Side-chain swaps in a minibinder against RatA

The site on ribosome association toxin RatA from Rickettsia prowazekii is largely greasy, with leucines, isoleucines and aromatic rings spread over helix, strand and loop among several charged residues. An 82-residue minibinder has to cover that nonpolar surface while leaving the charges paired or wet. All structures and outcomes here are computed, not measured.

Target sequence: MLSFQHTKILPYKPKKLFDLVWDIKSYPQFLPWCAAARIISENNQEVISELVIQLKGLSEKYNSRVINTITDNGIYLIDTVAISGPFEYLKSTWQFIPHSTGTELKFFINFKMTSVILDKLIGSYFTIATEKMILAFEKRAKEVIK

Starting binder: QNPLKFSENLSDDEQVMVLILAMIKALRYLEANMPKMTEEELEEYLDDFEENFPEEFKEIVKEFKEESKEAFKEVKKEQKKQ

Folding the sequences together gives this model.
């Protein structure tokens, strides 16, 4: 089992960051290794998506259920669970918490691969991979949000 | 037969990601094909898979081969029951 948590203050309104992360079909434009994103079904609160991860001619795809929630005190949440792929389970949460200078962004992920060998291999480097993903979202925010 | 060569210079995180993706691909191939494979075909596939990796991954690849051989025995055992 692997878990990772990241927190940062960003100078954008919570809804702007939420909209960026909620726009899953745009992920191939800026996320490293994301070659494709396909929307299987969607409504205002739920997306079922397929992501394709590709590097050096190797690829893997997985399906996820992605749900948004807006709390009474104005926190935006995006929760993801994997519903297919090489995971025994994968859960993640984005939180966009109002802050005086913008947003307190929190990210949490917890997962286990179906293979013990994959868990051992990923455990060495998943922090770096997750940090690169978060940096890609931050870079995208700077490009597209005022 | 689908081994990829990983003898190129790669950054540390690229090496790990390529290995993860390669192992996922191998697991999917074996899951789909083990019922139809002979023991000799499995050994050949695992040996070819191992040849694609640099020496520093030898221990992880060895564990993968051992787990695959155990999974093969279970698949063949279940086939006899059916």
């Amino acid at each position: 089992m692997l878990s990772f948590q990241h927190t940062k203050i960003l100078p954008y309104k919570p809804k702007k960051l939420f909209d960026l992360v909620w726009d899953i079909k745009s992920y191939p434009q800026f996320l490293p290794w994301c070659a494709a994103a396909r929307i299987i079904s969607e409504n205002n609160q739920e997306v079922i998506s397929e992501l394709v991860i590709q590097l050096k001619g190797l690829s893997e795809k997985y399906n996820s259920r992605v749900i948004n929630t807006i709390t009474d005190n104005g926190i935006y949440l995006i929760d993801t669970v994997a519903i297919s792929g090489p995971f025994e389970y994968l859960k993640s949460t984005w939180q966009f918490i109002p802050h005086s200078t913008g947003t307190e962004l929190k990210f949490f992920i917890n997962f286990k691969m179906t293979s013990v060998i994959l868990d051992k291999l990923i455990g060495s480097y998943f922090t770096i991979a997750t940090e690169k993903m978060i940096l890609a979202f931050e870079k995208r925010a700077k490009e597209v949000i005022k | 037969q689908n081994p990829l060569k990983f003898s190129e210079n790669l950054s540390d995180d690229e090496q790990v990601m390529v290995l993860i993706l390669a192992m996922i691909k191998a697991l999917r191939y074996l899951e789909a094909n083990m019922p139809k494979m002979t023991e000799e075909e499995l050994e050949e596939y695992l040996d070819d898979f191992e040849e694609n990796f640099p020496e520093e991954f030898k221990e992880i690849v060895k564990e993968f081969k051992e787990e695959s051989k155990e999974a093969f025995k279970e698949v063949k055992k279940e086939q006899k029951k059916q």

Initially the binder's second helix supplies most of the contact, including salt bridges from its Asp13 and Arg28 to target Lys132 and Glu60, respectively. Its fourth helix lies against target Ile117.

Step 1 puts tyrosine in place of binder Ser68, which is predicted to tighten binding slightly. Serine has no steady partner, whereas the ring reaches from the fourth helix to target Ile117. Covering that nonpolar side chain may help, though the whole binder also shifts. This becomes the working design.

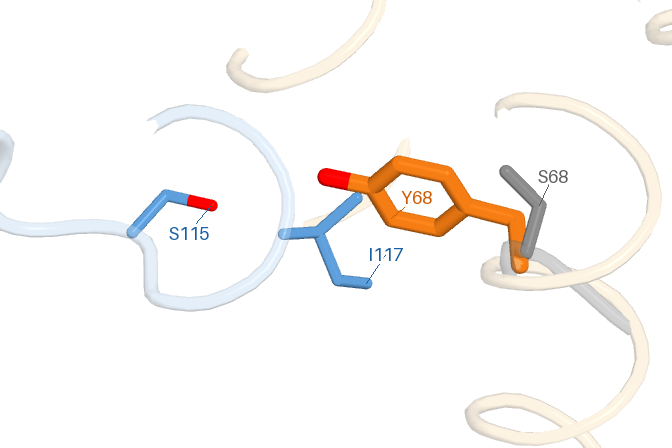
Tyrosine (orange) in place of binder Ser68 (gray, overlaid on the new pose), with target Ser115 and Ile117 (blue). Throughout, dashed lines are the polar contacts of just the one model drawn; only those that persist from model to model count as bonds in the text.

In step 2, the complex with tryptophan in place of binder Ile20 and lysine in place of Tyr68 is predicted to be tighter than with the working design. Ile20, on the second helix, touches target Tyr125 and Phe126. In a shifted pose, the indole instead meets Met113, Leu118 and Ile122 and hydrogen-bonds to the Leu118 backbone, which an isoleucine side chain cannot do. Lys68 gives up target Ile117. Tryptophan has the richer contacts, but the two effects cannot be separated. Both swaps are kept.

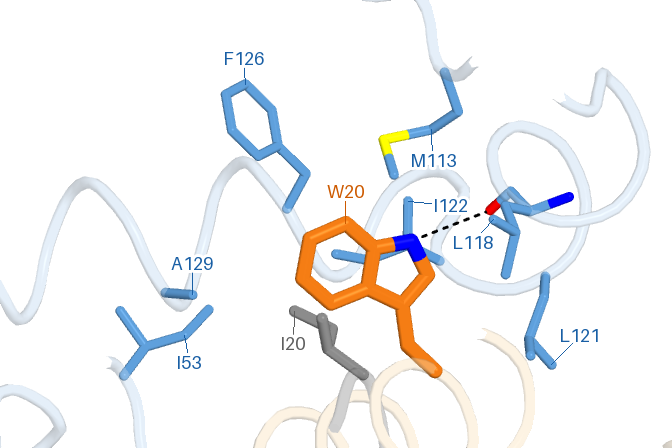
Tryptophan in place of binder Ile20, with target residues including Met113, Leu118 and Ile122.

For step 3, with tyrosine in place of binder Lys68, we'd expect binding to be far weaker than the working design's. Lysine has no steady partner, and the returning ring only grazes target Ser115, while binder Met23 loses target Ile117. Tyrosine's value here seems to depend on the surrounding pose. Lys68 stays.

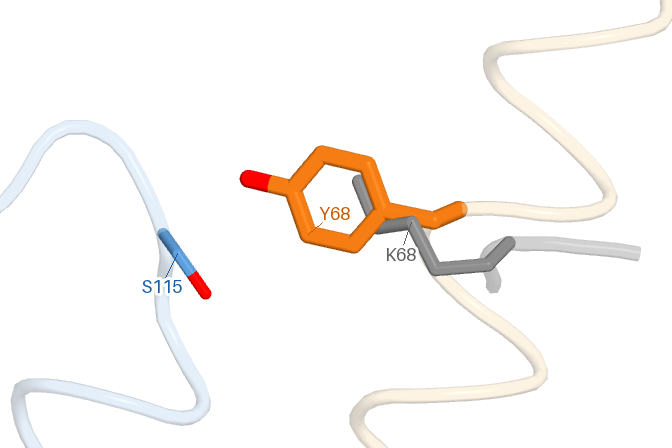
Tyrosine in place of binder Lys68, with target Ser115.

Step 4, tyrosine in place of binder Ser7 and tryptophan in place of Met23, is likely a slight improvement. Position 7, on the first helix, loses a faint contact with target Lys56. Trp23 meets target Ile117, Leu118 and Leu121 just as methionine does, perhaps covering them more fully, though neither swap is tested alone. Both enter the working design.

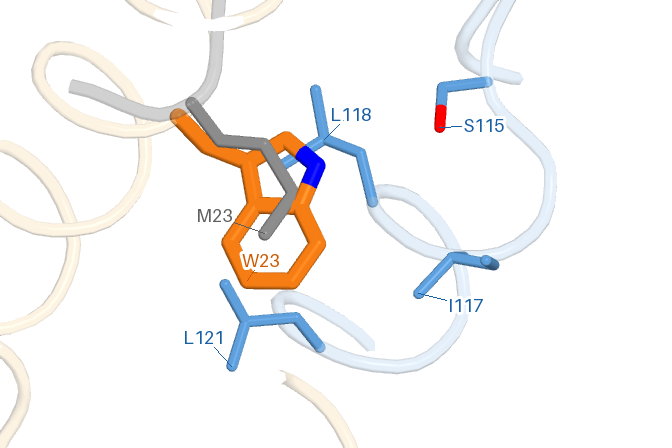
Tryptophan in place of binder Met23, with target Ser115, Ile117, Leu118 and Leu121.

Built into the working design in step 5, alanine in place of binder Leu27 and tyrosine in place of Lys68 greatly loosen predicted binding. Leu27 only brushes target Ser115 and Leu118. Alanine rests against Leu118, and tyrosine gains target Ile117 and a hydrogen bond to Ser115. These gains do not explain the result, although binder Asp13 does lose its hydrogen bond to target Trp33. Neither swap is kept.

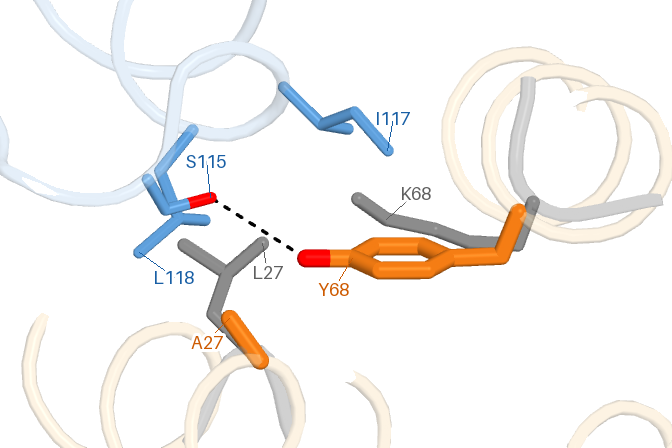
Alanine and tyrosine in place of binder Leu27 and Lys68, overlaid, with target Ser115, Ile117 and Leu118.

In step 6, the modelled complex with isoleucine in place of binder Val18 and alanine in place of Leu27 is much looser than with the working design. Isoleucine keeps valine's contact with target Lys56 and adds Leu55, while Ala27 has no steady partner. Binder Trp20 loses target Ile53 and Pro86, suggesting a less well seated indole. The pair is dropped.

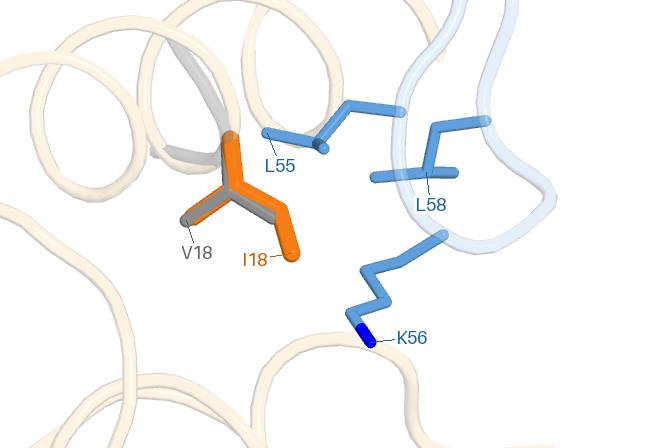
Isoleucine in place of binder Val18, with target Leu55, Lys56 and Leu58.

For step 7, with leucine in place of binder Val16 and alanine in place of Leu27, we'd expect far weaker binding. Leucine adds target Ile122 to valine's contact with Tyr125, but Ala27 again lacks a partner, and the working design stands. Every Ala27 variant fares badly, so Leu27 may matter more than its light contacts suggest, though each carries a second swap.

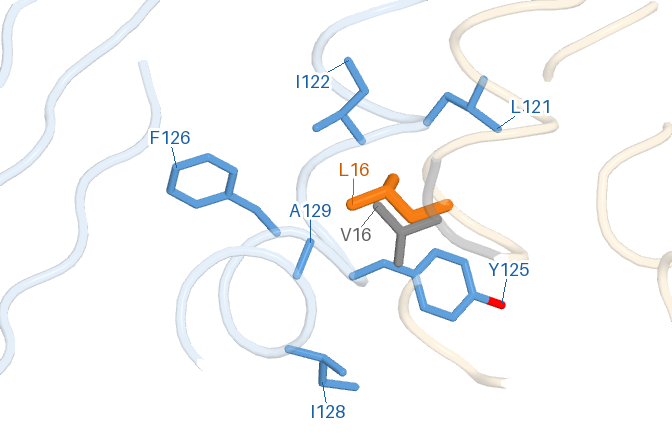
Leucine in place of binder Val16, with target residues including Ile122 and Tyr125.

Step 8, glutamine in place of binder Asp13 and tyrosine in place of Leu21, is likely a major setback. Asp13 engages target Trp33 and Lys132, while Leu21 nestles against target strand residues Ile53 to Leu55 and Leu58 to Glu60. The variant cannot be placed reliably, so lost charge and crowding by the ring are only guesses. It is set aside.

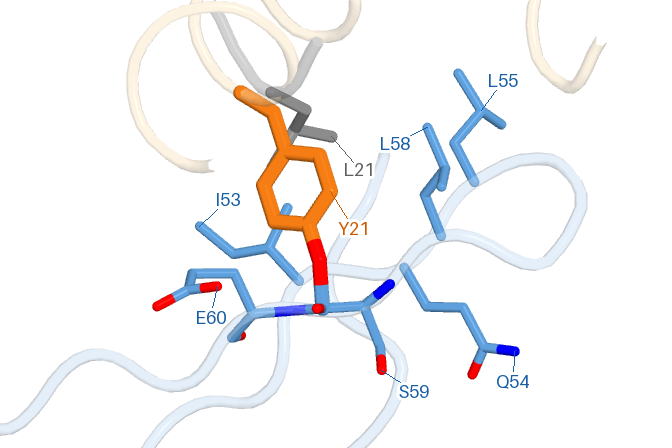
Tyrosine in place of binder Leu21, with target residues including Ile53, Leu55, Leu58 and Glu60.

Introduced in step 9, isoleucine in place of binder Trp20 and methionine in place of Trp23 loosen predicted binding. Position 20 keeps target Ile122 and gains Leu121, but surrenders Ile53, Pro86, Phe87, Met113 and Leu118. Position 23 loses target Leu121. The original side chains apparently fill this surface less well, and both tryptophans stay.

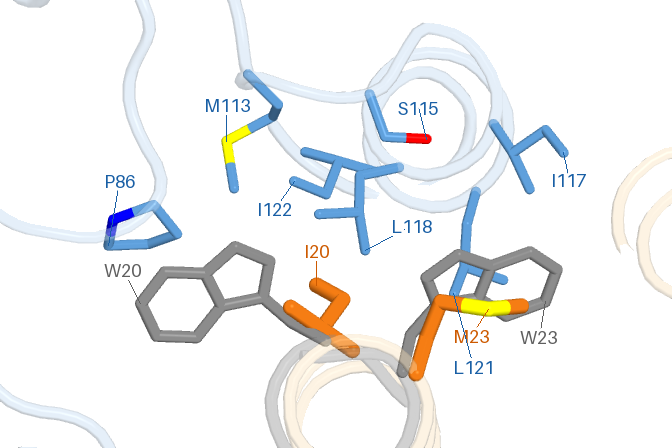
Isoleucine and methionine in place of binder Trp20 and Trp23, with target residues including Pro86, Met113 and Leu121.

In step 10, the complex with leucine in place of binder Trp20 and glutamine in place of Ala22 is predicted to be far looser. Leucine reaches only target Leu121 and Ile122, while glutamine firms up alanine's marginal contact with target Leu58. Losing the indole's reach is a plausible cause, though glutamine may contribute. Neither is carried forward.

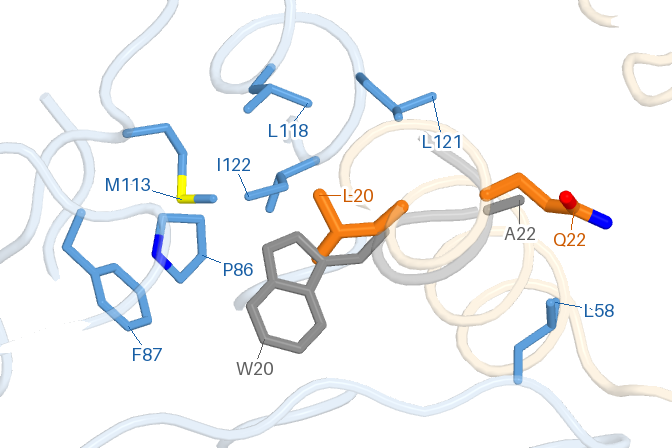
Leucine and glutamine in place of binder Trp20 and Ala22, with target residues including Leu58, Leu121 and Ile122.

For step 11, with leucine in place of binder Trp23, we'd expect binding to be much weaker than the working design's. Leucine retains target Leu118 and Leu121 but misses Ile117, and binder Asp13 loses its bond to target Trp33. This lone swap suggests that position 23 needs reach as well as nonpolar character. Trp23 stays.

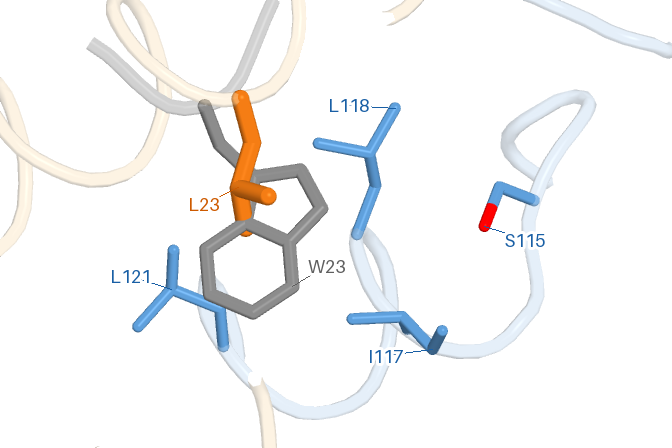
Leucine in place of binder Trp23, with target Ser115, Ile117, Leu118 and Leu121.

Step 12, glutamine in place of binder Leu21 and tyrosine in place of Trp23, is likely a large setback. Both bring more polar groups to greasy patches, on the target's strands and helix respectively, where shedding water could be costly. No trustworthy pose emerges to check this, and the pair is dropped.

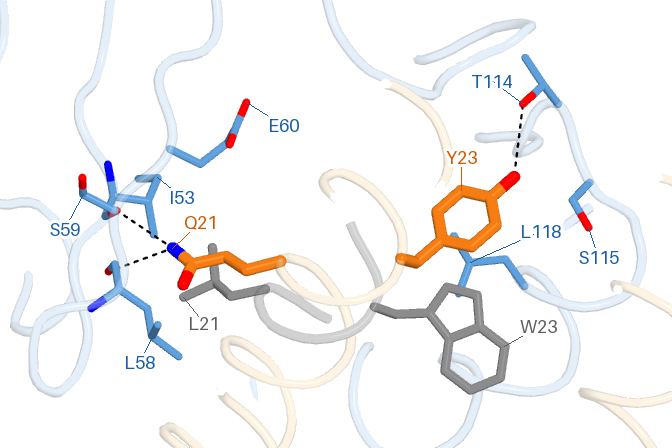
Glutamine and tyrosine in place of binder Leu21 and Trp23, with target residues including Ile53, Leu58 and Leu118.

Added to the working design in step 13, leucine in place of binder Met17 and phenylalanine in place of Glu67 sharply loosen predicted binding. Met17 touches target Trp33 and Ala129, and Glu67 lies against target Ile117. The variant's placement is too uncertain for contacts to explain the loss. Neither swap is kept.

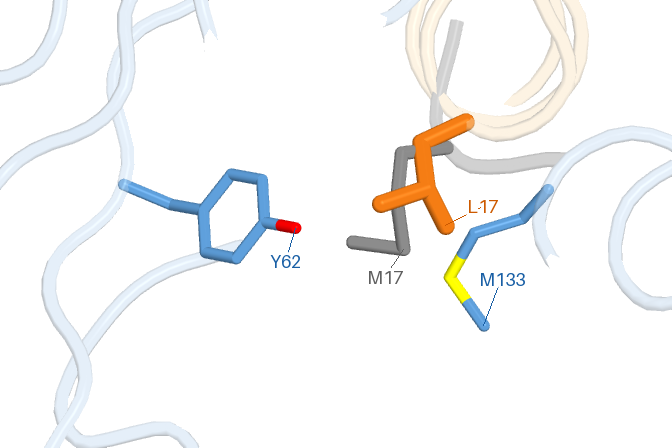
Leucine in place of binder Met17, overlaid, with target Tyr62 and Met133.

In step 14, the complex with tyrosine in place of binder Met17 is expected to be far looser than with the working design. Again there is no dependable pose. Flexible methionine may fit against target Trp33 and Ala129 in a way that a rigid ring cannot. Met17 stays.

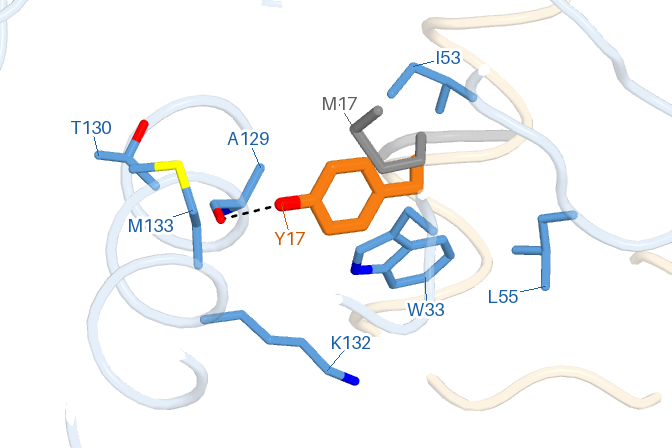
Tyrosine in place of binder Met17, with target residues including Trp33, Ala129 and Met133.

The best design overall comes from step 4 and carries Tyr7, Trp20, Trp23 and Lys68. It is predicted to bind far better than the starting binder, with moderate confidence in its interface.

Best design: QNPLKFYENLSDDEQVMVLWLAWIKALRYLEANMPKMTEEELEEYLDDFEENFPEEFKEIVKEFKEEKKEAFKEVKKEQKKQ

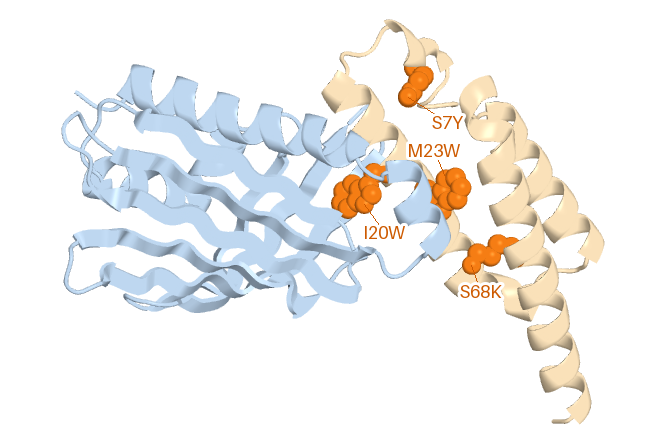
The whole final complex, with target pale blue, binder pale orange and side chains changed from the start as orange spheres.

The predictions favor a binder whose second helix carries broad nonpolar side chains: tryptophan at 20, spanning target Ile53, Pro86, Phe87, Met113, Leu118 and Ile122, and tryptophan at 23, covering target Ile117, Leu118 and Leu121. They also favor flexible methionine at 17 and, on the evidence of paired swaps only, leucines at 21 and 27. Polar contacts complete the modelled interface, with binder Asp13 hydrogen-bonded to target Trp33, and binder Arg28 and Glu63, neither varied, paired with target Glu60 and Lys120. The predictions argue against smaller aliphatic residues at 20 and 23, tyrosine at 17 and, more tentatively, polar replacements at 21. With Trp20 present, they prefer lysine to tyrosine at 68.